Designing a nanobody against Entamoeba histolytica profilin-1

The target is profilin-1, an actin-binding protein of Entamoeba histolytica: MSWQSYVDSFLVGAGKGMGGAIIGLQGGVWAASANCTPSAQESVAIGTACASNIAGLQQTGVVIGGKKYMITRVDADEGTAMGKKGAEGISIYKTKQAVIIGYFSDASVSAGQNSDATYKCAKYLMDAGY

The starting nanobody is: EVQLVESGGRLVRTGGSLRLSCAASGLTSGRNPLSWFRQAPGKEREVVADIIVSSGSTWHADFVKGRFTISRDNAKNTVYLQMNSLKPEDTAVYYCARRILKPGSEEFHWGQGTQVTVSS

In silico complex, binder last:
Amino acid sequence: MSWQSYVDSFLVGAGKGMGGAIIGLQGGVWAASANCTPSAQESVAIGTACASNIAGLQQTGVVIGGKKYMITRVDADEGTAMGKKGAEGISIYKTKQAVIIGYFSDASVSAGQNSDATYKCAKYLMDAGY
Amino acid sequence: EVQLVESGGRLVRTGGSLRLSCAASGLTSGRNPLSWFRQAPGKEREVVADIIVSSGSTWHADFVKGRFTISRDNAKNTVYLQMNSLKPEDTAVYYCARRILKPGSEEFHWGQGTQVTVSS
């Protein structure tokens, strides 16, 4: 399981209740944890928004597994976004070919810890040319 | 075309150390990861560690963190796996592989493998 090992190690393994996904910029779920699995339609919406205008996510929010996260920060130059739904949170990092999504639900995990895990995964894949 | 030749596998005692080598000519310009995998008897191959030779970025599977370290020597076109605190469950054939990452999938070009046996 090739792409899944990156989700499992960088995202799920980063802390209690953490998880995430890797999706294509034209949609398609390349890998995901059970607690953060976009539908095919959701992956298309997320991927295309990140590819064309990530700042627009502040207007629309992000839906993953039927749960809507309100996007509270976007850095369009860096290709990043952060969002929340109650105690749950996500970080989004766009690379050249993919979108890395980090997820957390446990109170012991901060948004900063989650965004750091998301960045580390994205950075490794960018070093590999993604 | 990349040629991968593993070496260094042998019998070691529990708690011992061993360094595996992968001679990997032709990888200096590539961005695809070079990986160590292992396959224990009756089990599927599993990834142990990756390195991106051009940048030096590394990744290790959780079951080996703190015990195994992947590294490179670009002057020798060689990637290493330093294995410390070896356990009987580390007994396996260890393979060097070039991972060719594609959108949504990947391919592997495998070396021949080197046997590591950890005795109790």

The target site brings together the two ends of profilin. It includes helical residues near the beginning (W3, S5, Y6, S9, F10) and the end (Y124, L125, D127, A128), strand residue W30, and loop residues M1, S2, K96, Q97, G129 and Y130. Numbering is sequential along each chain, without an antibody scheme.

None of these nanobodies has been made or tested; all structures and binding effects are predictions. Each candidate is built from, and compared with, the best design so far, called the template. The first template is the starting nanobody, which cannot be placed reliably on the target.

1. What happens with smaller side chains in CDR2 and CDR3, through I52->V/S105->G/E106->S? The old residues have no dependable contacts. Result: The candidate is expected to bind just as poorly as the template. It too lacks a reliable placement, and the mutations are dropped.

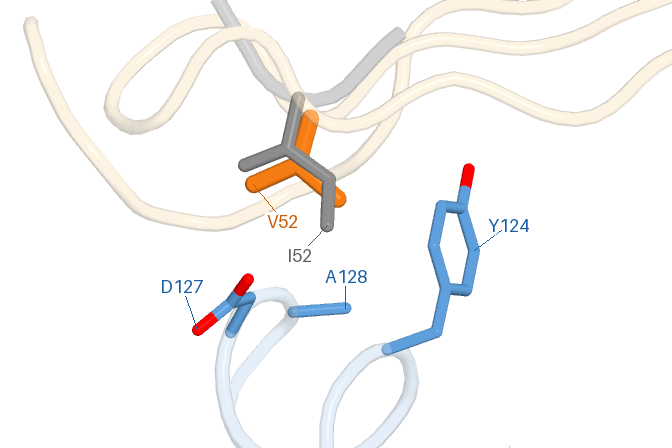
Binder I52->V near target Y124, D127 and A128, with the old side chain gray, the new one orange and target residues blue. In every panel, a dashed line is a polar contact in that particular model; the description keeps to bonds found in a majority of the models.

2. How does the nanobody respond to R31->Y/I52->R/E106->L, which removes charges from CDR1 and CDR3 and adds one to CDR2? Result: Predicted binding stays equally poor. No convincing complex emerges from this redistribution of charge, so the template stands.

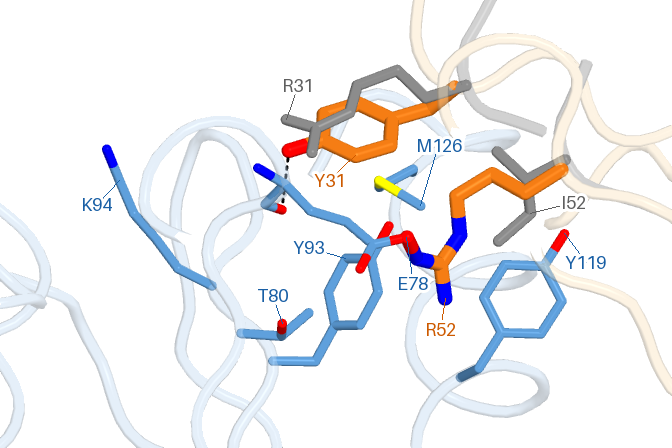
R31->Y/I52->R, with the old binder overlaid on the new pose, near target E78, T80, Y93, K94, Y119 and M126.

3. What does P103->F do, exchanging a rigid CDR3 proline with no established partner for an aromatic residue? Result: This candidate is expected to be no stronger a binder than the template. The added hydrophobic surface leaves its placement unresolved, and P103 stays.

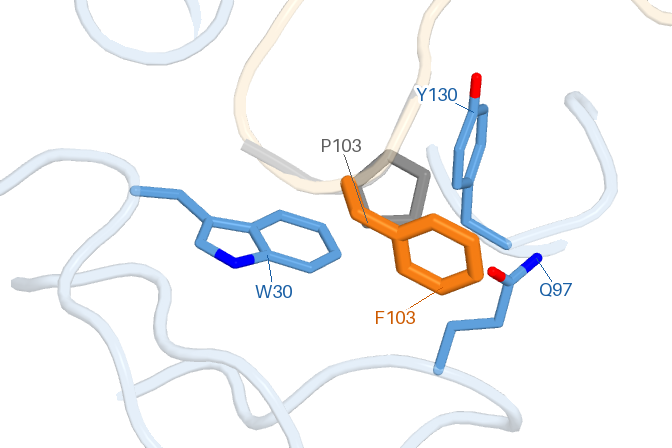
P103->F with target W30, Q97 and Y130.

4. What about P33->Y/I51->V/E106->Y, which puts tyrosines into CDR1 and CDR3 and trims a CDR2 side chain? Result: An equally poor binder is expected. Tyrosine is common in antibody interfaces, but this combination yields no trustworthy contacts and is set aside.

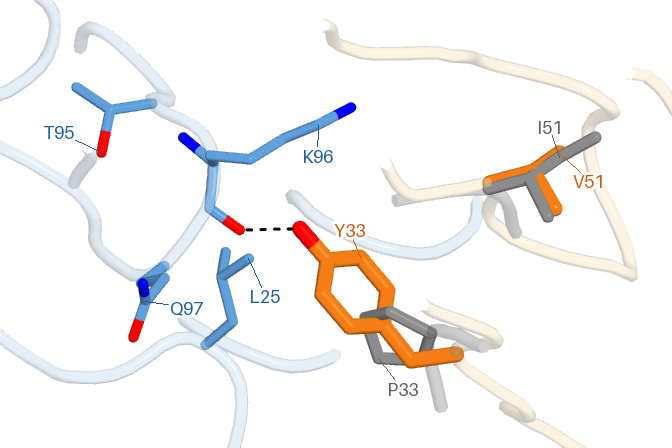
P33->Y/I51->V, with the old binder overlaid on the new pose, near target L25, T95, K96 and Q97.

5. What follows from R31->K/P33->I/I52->V, at CDR1 and CDR2 positions with no defined partners? Result: The candidate is expected to be a far stronger binder and becomes the template. K31 lies against target G129 and Y130, I33 against A128, and V52 against Y124, D127 and A128. The aliphatic side chains plausibly suit the alanine and tyrosine ring of this terminal helix. No mutation can take the credit alone, and V52 is also present in the unsuccessful candidate 1.

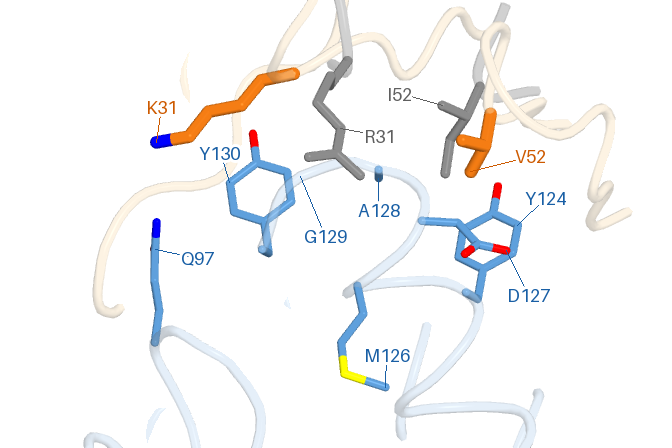
R31->K/I52->V with target Y124, D127, A128, G129 and Y130.

6. How does K31->N/I33->E/D50->I affect this interface? Binder K31 and I33 cover the target's end, from A128 to Y130, while D50 in CDR2 hydrogen-bonds to target Y6. Result: A far weaker binder is expected, and the template stays. The nanobody no longer settles in a reliable position. Putting a charge beside target A128 and removing the polar partner of Y6 could both contribute.

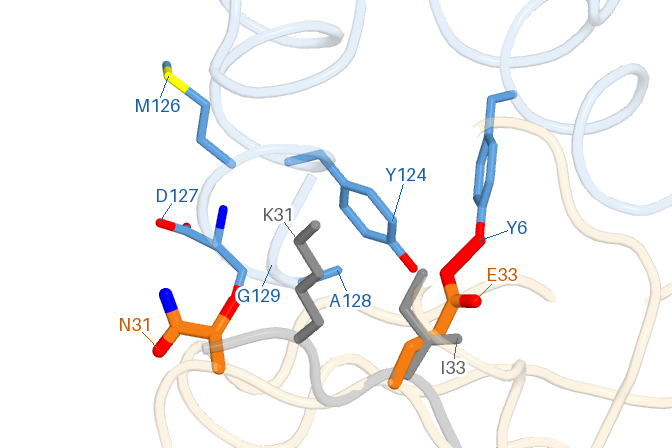
K31->N/I33->E, with the old binder overlaid on the new pose, near target Y6, Y124, D127, A128 and G129.

7. What is the effect of K102->V in CDR3, where the lysine's backbone hydrogen-bonds to target W3? Result: Expected binding is about the same, and the template keeps K102. Valine makes the same bond, which presumably needs no particular side chain. Binder R99 and G104 gain hydrogen bonds to target S2, while binder K31 approaches the like charge of target K96.

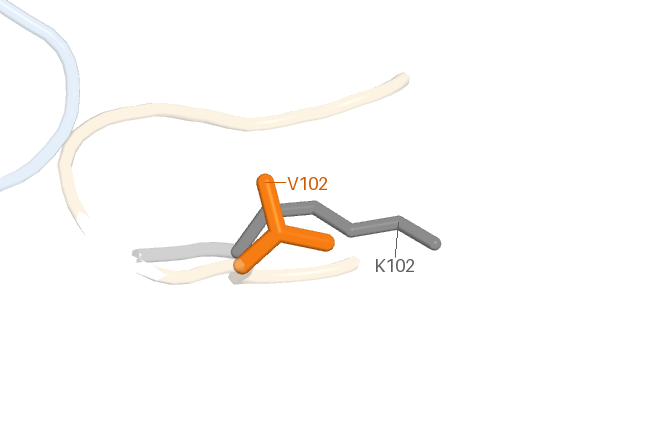
K102->V, with no target residue near enough to be drawn.

8. What comes of V52->I/L101->K/E106->P? Binder V52 rests on the terminal helix and E106 on target S2. L101 touches target W3, Y6 and Y130, also bonding to Y130 through its backbone. Result: The candidate is expected to be a much weaker binder and is discarded. Its placement becomes uncertain. Crowding at 52, a charge among aromatic rings at 101 and a constrained backbone at 106 are all possible causes.

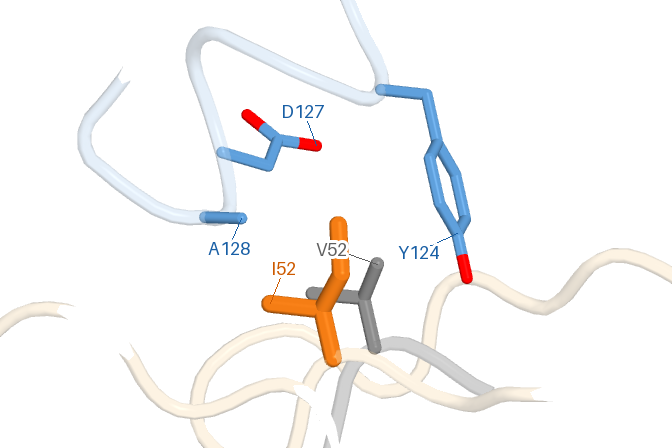
V52->I with target Y124, D127 and A128.

9. How does S54->H/K102->M/S105->L fare? S54 in CDR2 hydrogen-bonds to the backbone of target D127, while the backbones of binder K102 and S105 bond to target W3 and S2, respectively. Result: Binding is predicted to weaken, so the template holds. No dependable complex remains. Bulky replacements may fit poorly where serines approach the target closely, though the effects cannot be separated.

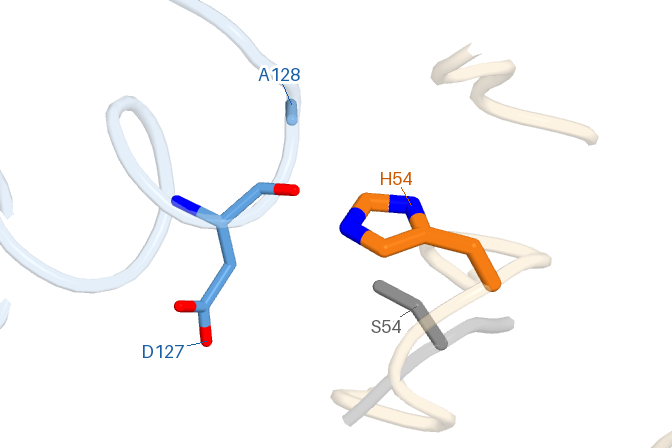
S54->H with target D127 and A128.

10. What changes with T58->L, at a CDR2 position that only grazes target Y124? Result: A binder of similar strength is expected, and T58 is retained. Leucine also just brushes the ring, so its extra hydrophobic surface apparently goes unused. New hydrogen bonds, from binder K31 to the target backbone at M126 and D127 and from binder E106 to target S2, bring no clear benefit.

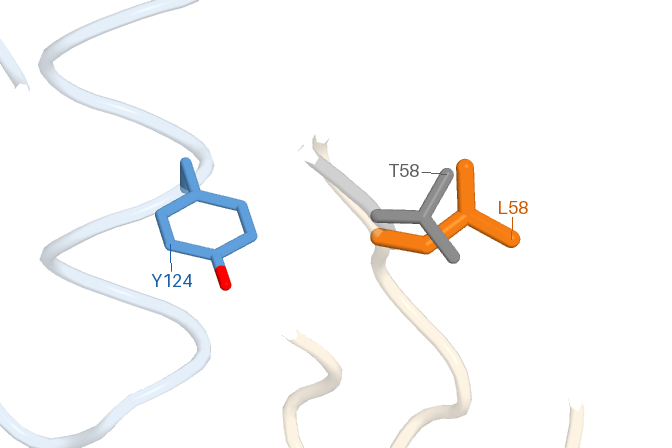
T58->L with target Y124.

11. Where does I33->P/V52->T/S105->G lead? Binder I33 and V52 meet around target A128, and the S105 backbone bonds to target S2. Result: This is expected to be a far weaker binder, leaving the template in place. It has no reliable docking position. Restoring proline may reshape CDR1, threonine brings a hydroxyl into a largely nonpolar contact, and glycine may loosen CDR3; any of these could matter.

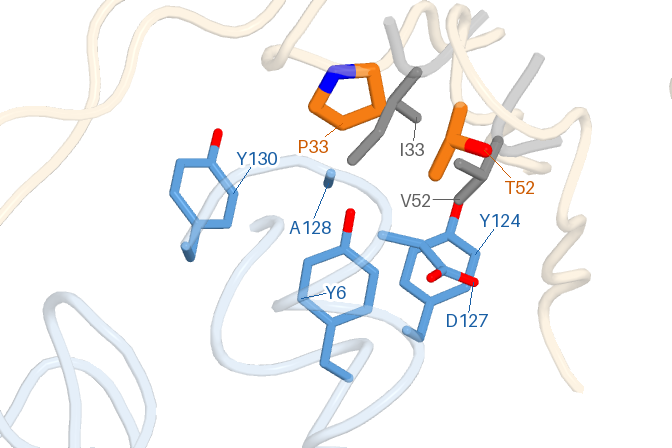
V52->T/I33->P with target Y6, Y124, D127, A128 and Y130.

12. What does E106->N do in CDR3, where glutamate rests against target S2? Result: A far stronger binder is expected, and this candidate becomes the template. N106 hydrogen-bonds to the backbone of target S2. Binder D50 gains packing against target Y6 and hydrogen bonds to Y124, while binder R99 loses its bond to Y6 and L101 leaves W3 and Y6. A short, neutral amide probably fits the target's first residues better, although the benefit may be spread across the rearranged interface.

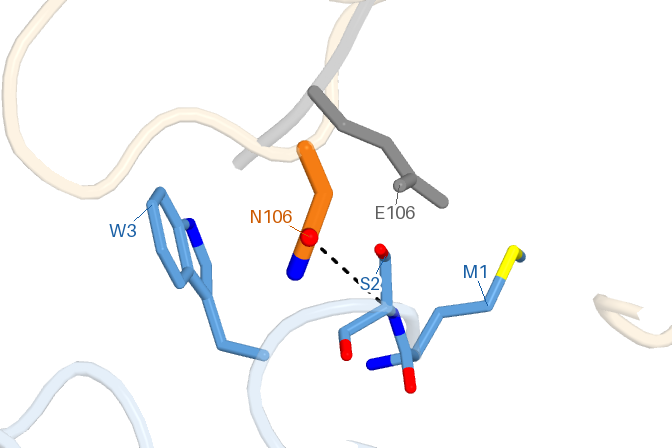
E106->N with target M1, S2 and W3.

13. And what of N106->P, replacing the asparagine that bonds to the backbone of target S2? Result: The candidate is expected to be a much weaker binder, so N106 stays. The complex can no longer be modelled with confidence. Proline has neither a side-chain amide nor a backbone NH, and it probably both removes hydrogen bonding and distorts the loop.

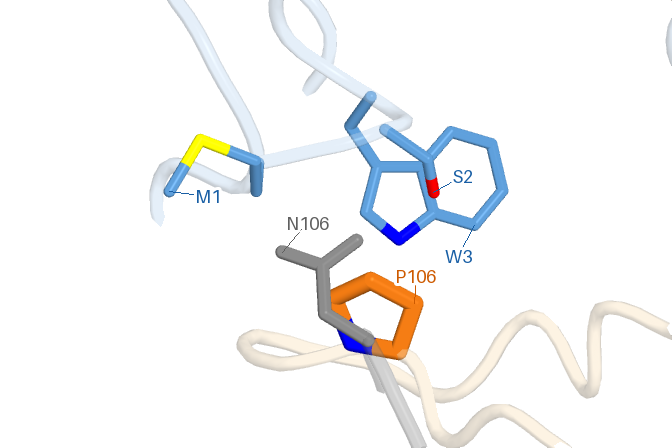
N106->P with target M1, S2 and W3.

14. What happens with S105->G alone, given that this CDR3 serine now bonds to target W3 through its backbone? Result: Predicted binding falls sharply, and the mutation is dropped. No reliable placement survives. Glycine has the atoms to make the same bond, so the likely cost is flexibility: a side chain can help hold a backbone where it needs to be.

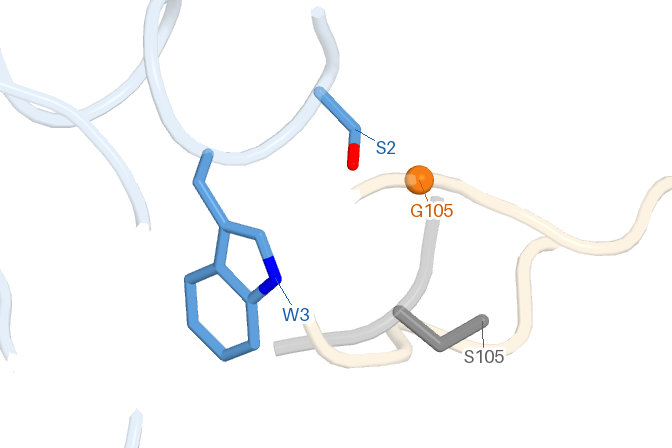
S105->G with target S2 and W3.

15. How does the site receive the hydrophobic set L34->I/R99->V/N106->M? L34 in CDR1 has no consistent target contact. R99 in CDR3 hydrogen-bonds to target S2 and lies against W3 and Y130, and binder N106 bonds to the S2 backbone. Result: A weaker binder is expected, and the template is unchanged. I34 still has no regular partner, V99 touches target M1, and M106 spreads over M1, S2, W3 and Y6. Among other shifts, binder W59 leaves target S5 and Y6. The new packing seems not to repay the lost hydrogen bonds and aromatic contacts, but no mutation is isolated.

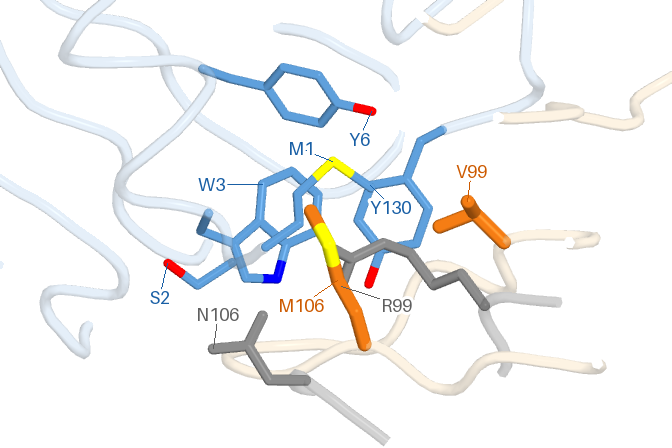
N106->M/R99->V with target M1, S2, W3, Y6 and Y130.

16. What does T58->A do to a position in only glancing contact with target Y124? Result: The candidate is expected to be a weaker binder and is not kept. Alanine still skims Y124. Binder S55 gains contact with target D127, while binder F37 and D50 lose packing against target M1 and Y124, respectively. The local contact does not explain the loss; since leucine is tolerated, some bulk here may support CDR2.

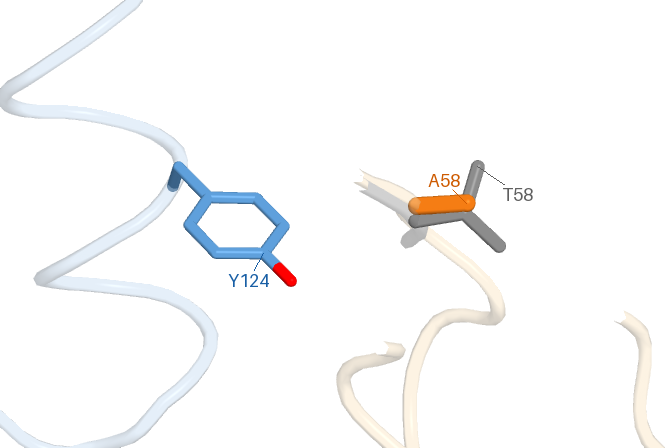
T58->A with target Y124.

17. How does K31->Y compare, when the CDR1 lysine lies along target D127, A128 and G129 and bonds to the D127 backbone? Result: Little change in binding is expected, and K31 remains. Tyrosine covers the same residues without that bond, suggesting that a positive charge is dispensable here. Binder N106 also loses its bond to target S2, so that bond alone is unlikely to explain asparagine's value.

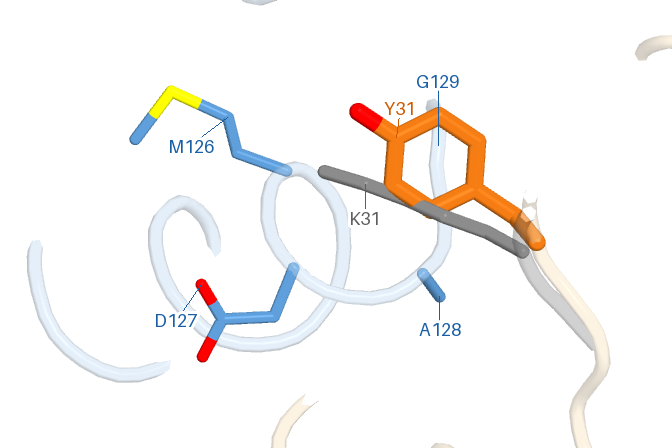
K31->Y with target M126, D127, A128 and G129.

18. What follows from N32->K, at a CDR1 residue with no persistent target contact? Result: The candidate is expected to be a stronger binder and becomes the template. K32 only brushes target A128, which hardly explains the gain. Elsewhere, binder S35 and D50 gain hydrogen bonds to the backbone of target M1, and framework V47 replaces F37 against that residue. Binder K31 and D50 lose packing against target G129 and Y6, respectively. The effect is probably indirect, through better seating of M1.

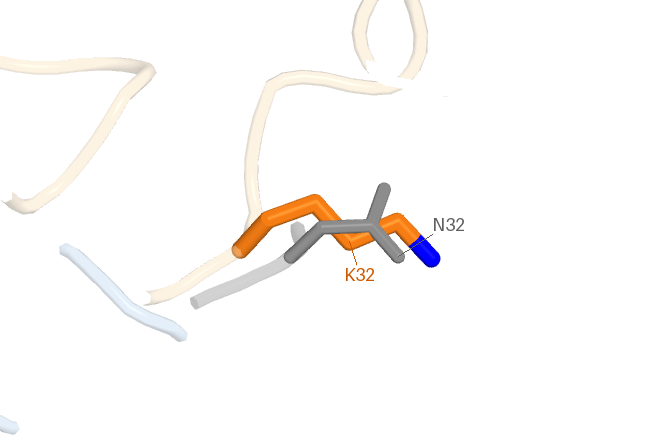
N32->K, with no target residue within drawing range.

19. What difference does one methylene group make in N106->Q? The asparagine now touches target S2 and hydrogen-bonds to the backbone of W3. Result: A far weaker binder is expected, and the template stands. Glutamine keeps the S2 contact but loses the bond. Binder S35, V47 and D50 lose their newly gained interactions with target M1, while K31 gains packing along target D127 to G129. With the amide chemistry unchanged, length is the likely problem, which also fits the poorer showing of glutamate.

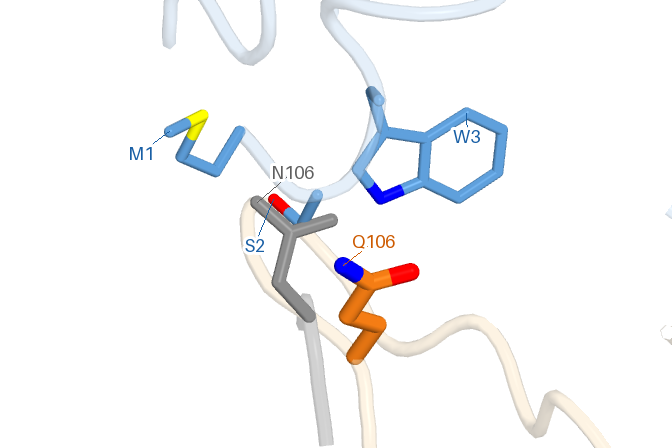
N106->Q with target M1, S2 and W3.

The best design overall is candidate 18, carrying R31->K/N32->K/P33->I/I52->V/E106->N. Its interface is confidently modelled, and it is expected to be a far stronger binder than the starting nanobody.

Its sequence is: EVQLVESGGRLVRTGGSLRLSCAASGLTSGKKILSWFRQAPGKEREVVADIVVSSGSTWHADFVKGRFTISRDNAKNTVYLQMNSLKPEDTAVYYCARRILKPGSNEFHWGQGTQVTVSS

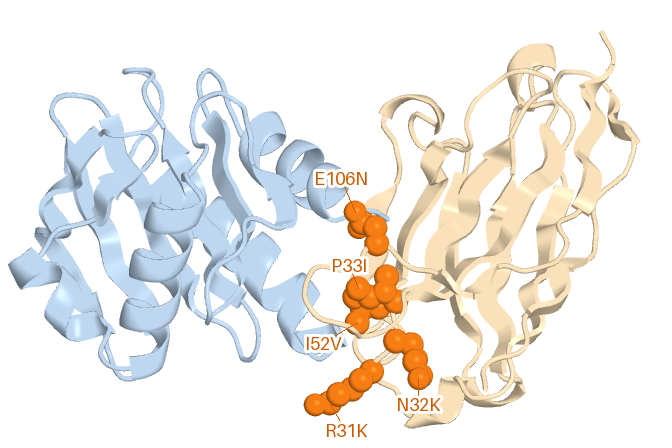
The whole final complex, with the target pale blue, the binder pale orange and the side chains that differ from the start as orange spheres.

What, then, does this target want from a binder? The predictions favor holding both ends of profilin at once. At the terminal helix, they favor aliphatic side chains, with binder I33 against target A128 and V52 against Y124, D127 and A128, although these are only ever changed alongside other positions. A small polar S54 bonds to the helix backbone, and D50 bridges the ends by hydrogen-bonding to target M1, Y6 and Y124.

At the target's beginning, the predictions favor a hydrophobic surround with precisely placed polar groups. Binder V47, W59 and F108 contact target M1, while S35 and R99 bond to its backbone. W59 also covers target S9 and F10, and binder R99, L101 and P103 between them meet the rings of target W3, Y130 and W30. The clearest single-residue preferences are the short amide of N106 and serine at 105, with K32 apparently helping indirectly.

Binder positions 31, 58 and 102 tolerate tyrosine, leucine and valine, respectively. The predictions argue against glutamate, glutamine or proline at 106, glycine at 105 and alanine at 58. Less certainly, because the evidence comes from combined mutations, they disfavor charge at 33 or 101, proline at 33, a larger or more polar residue at 52, and hydrophobic replacements for D50 or R99.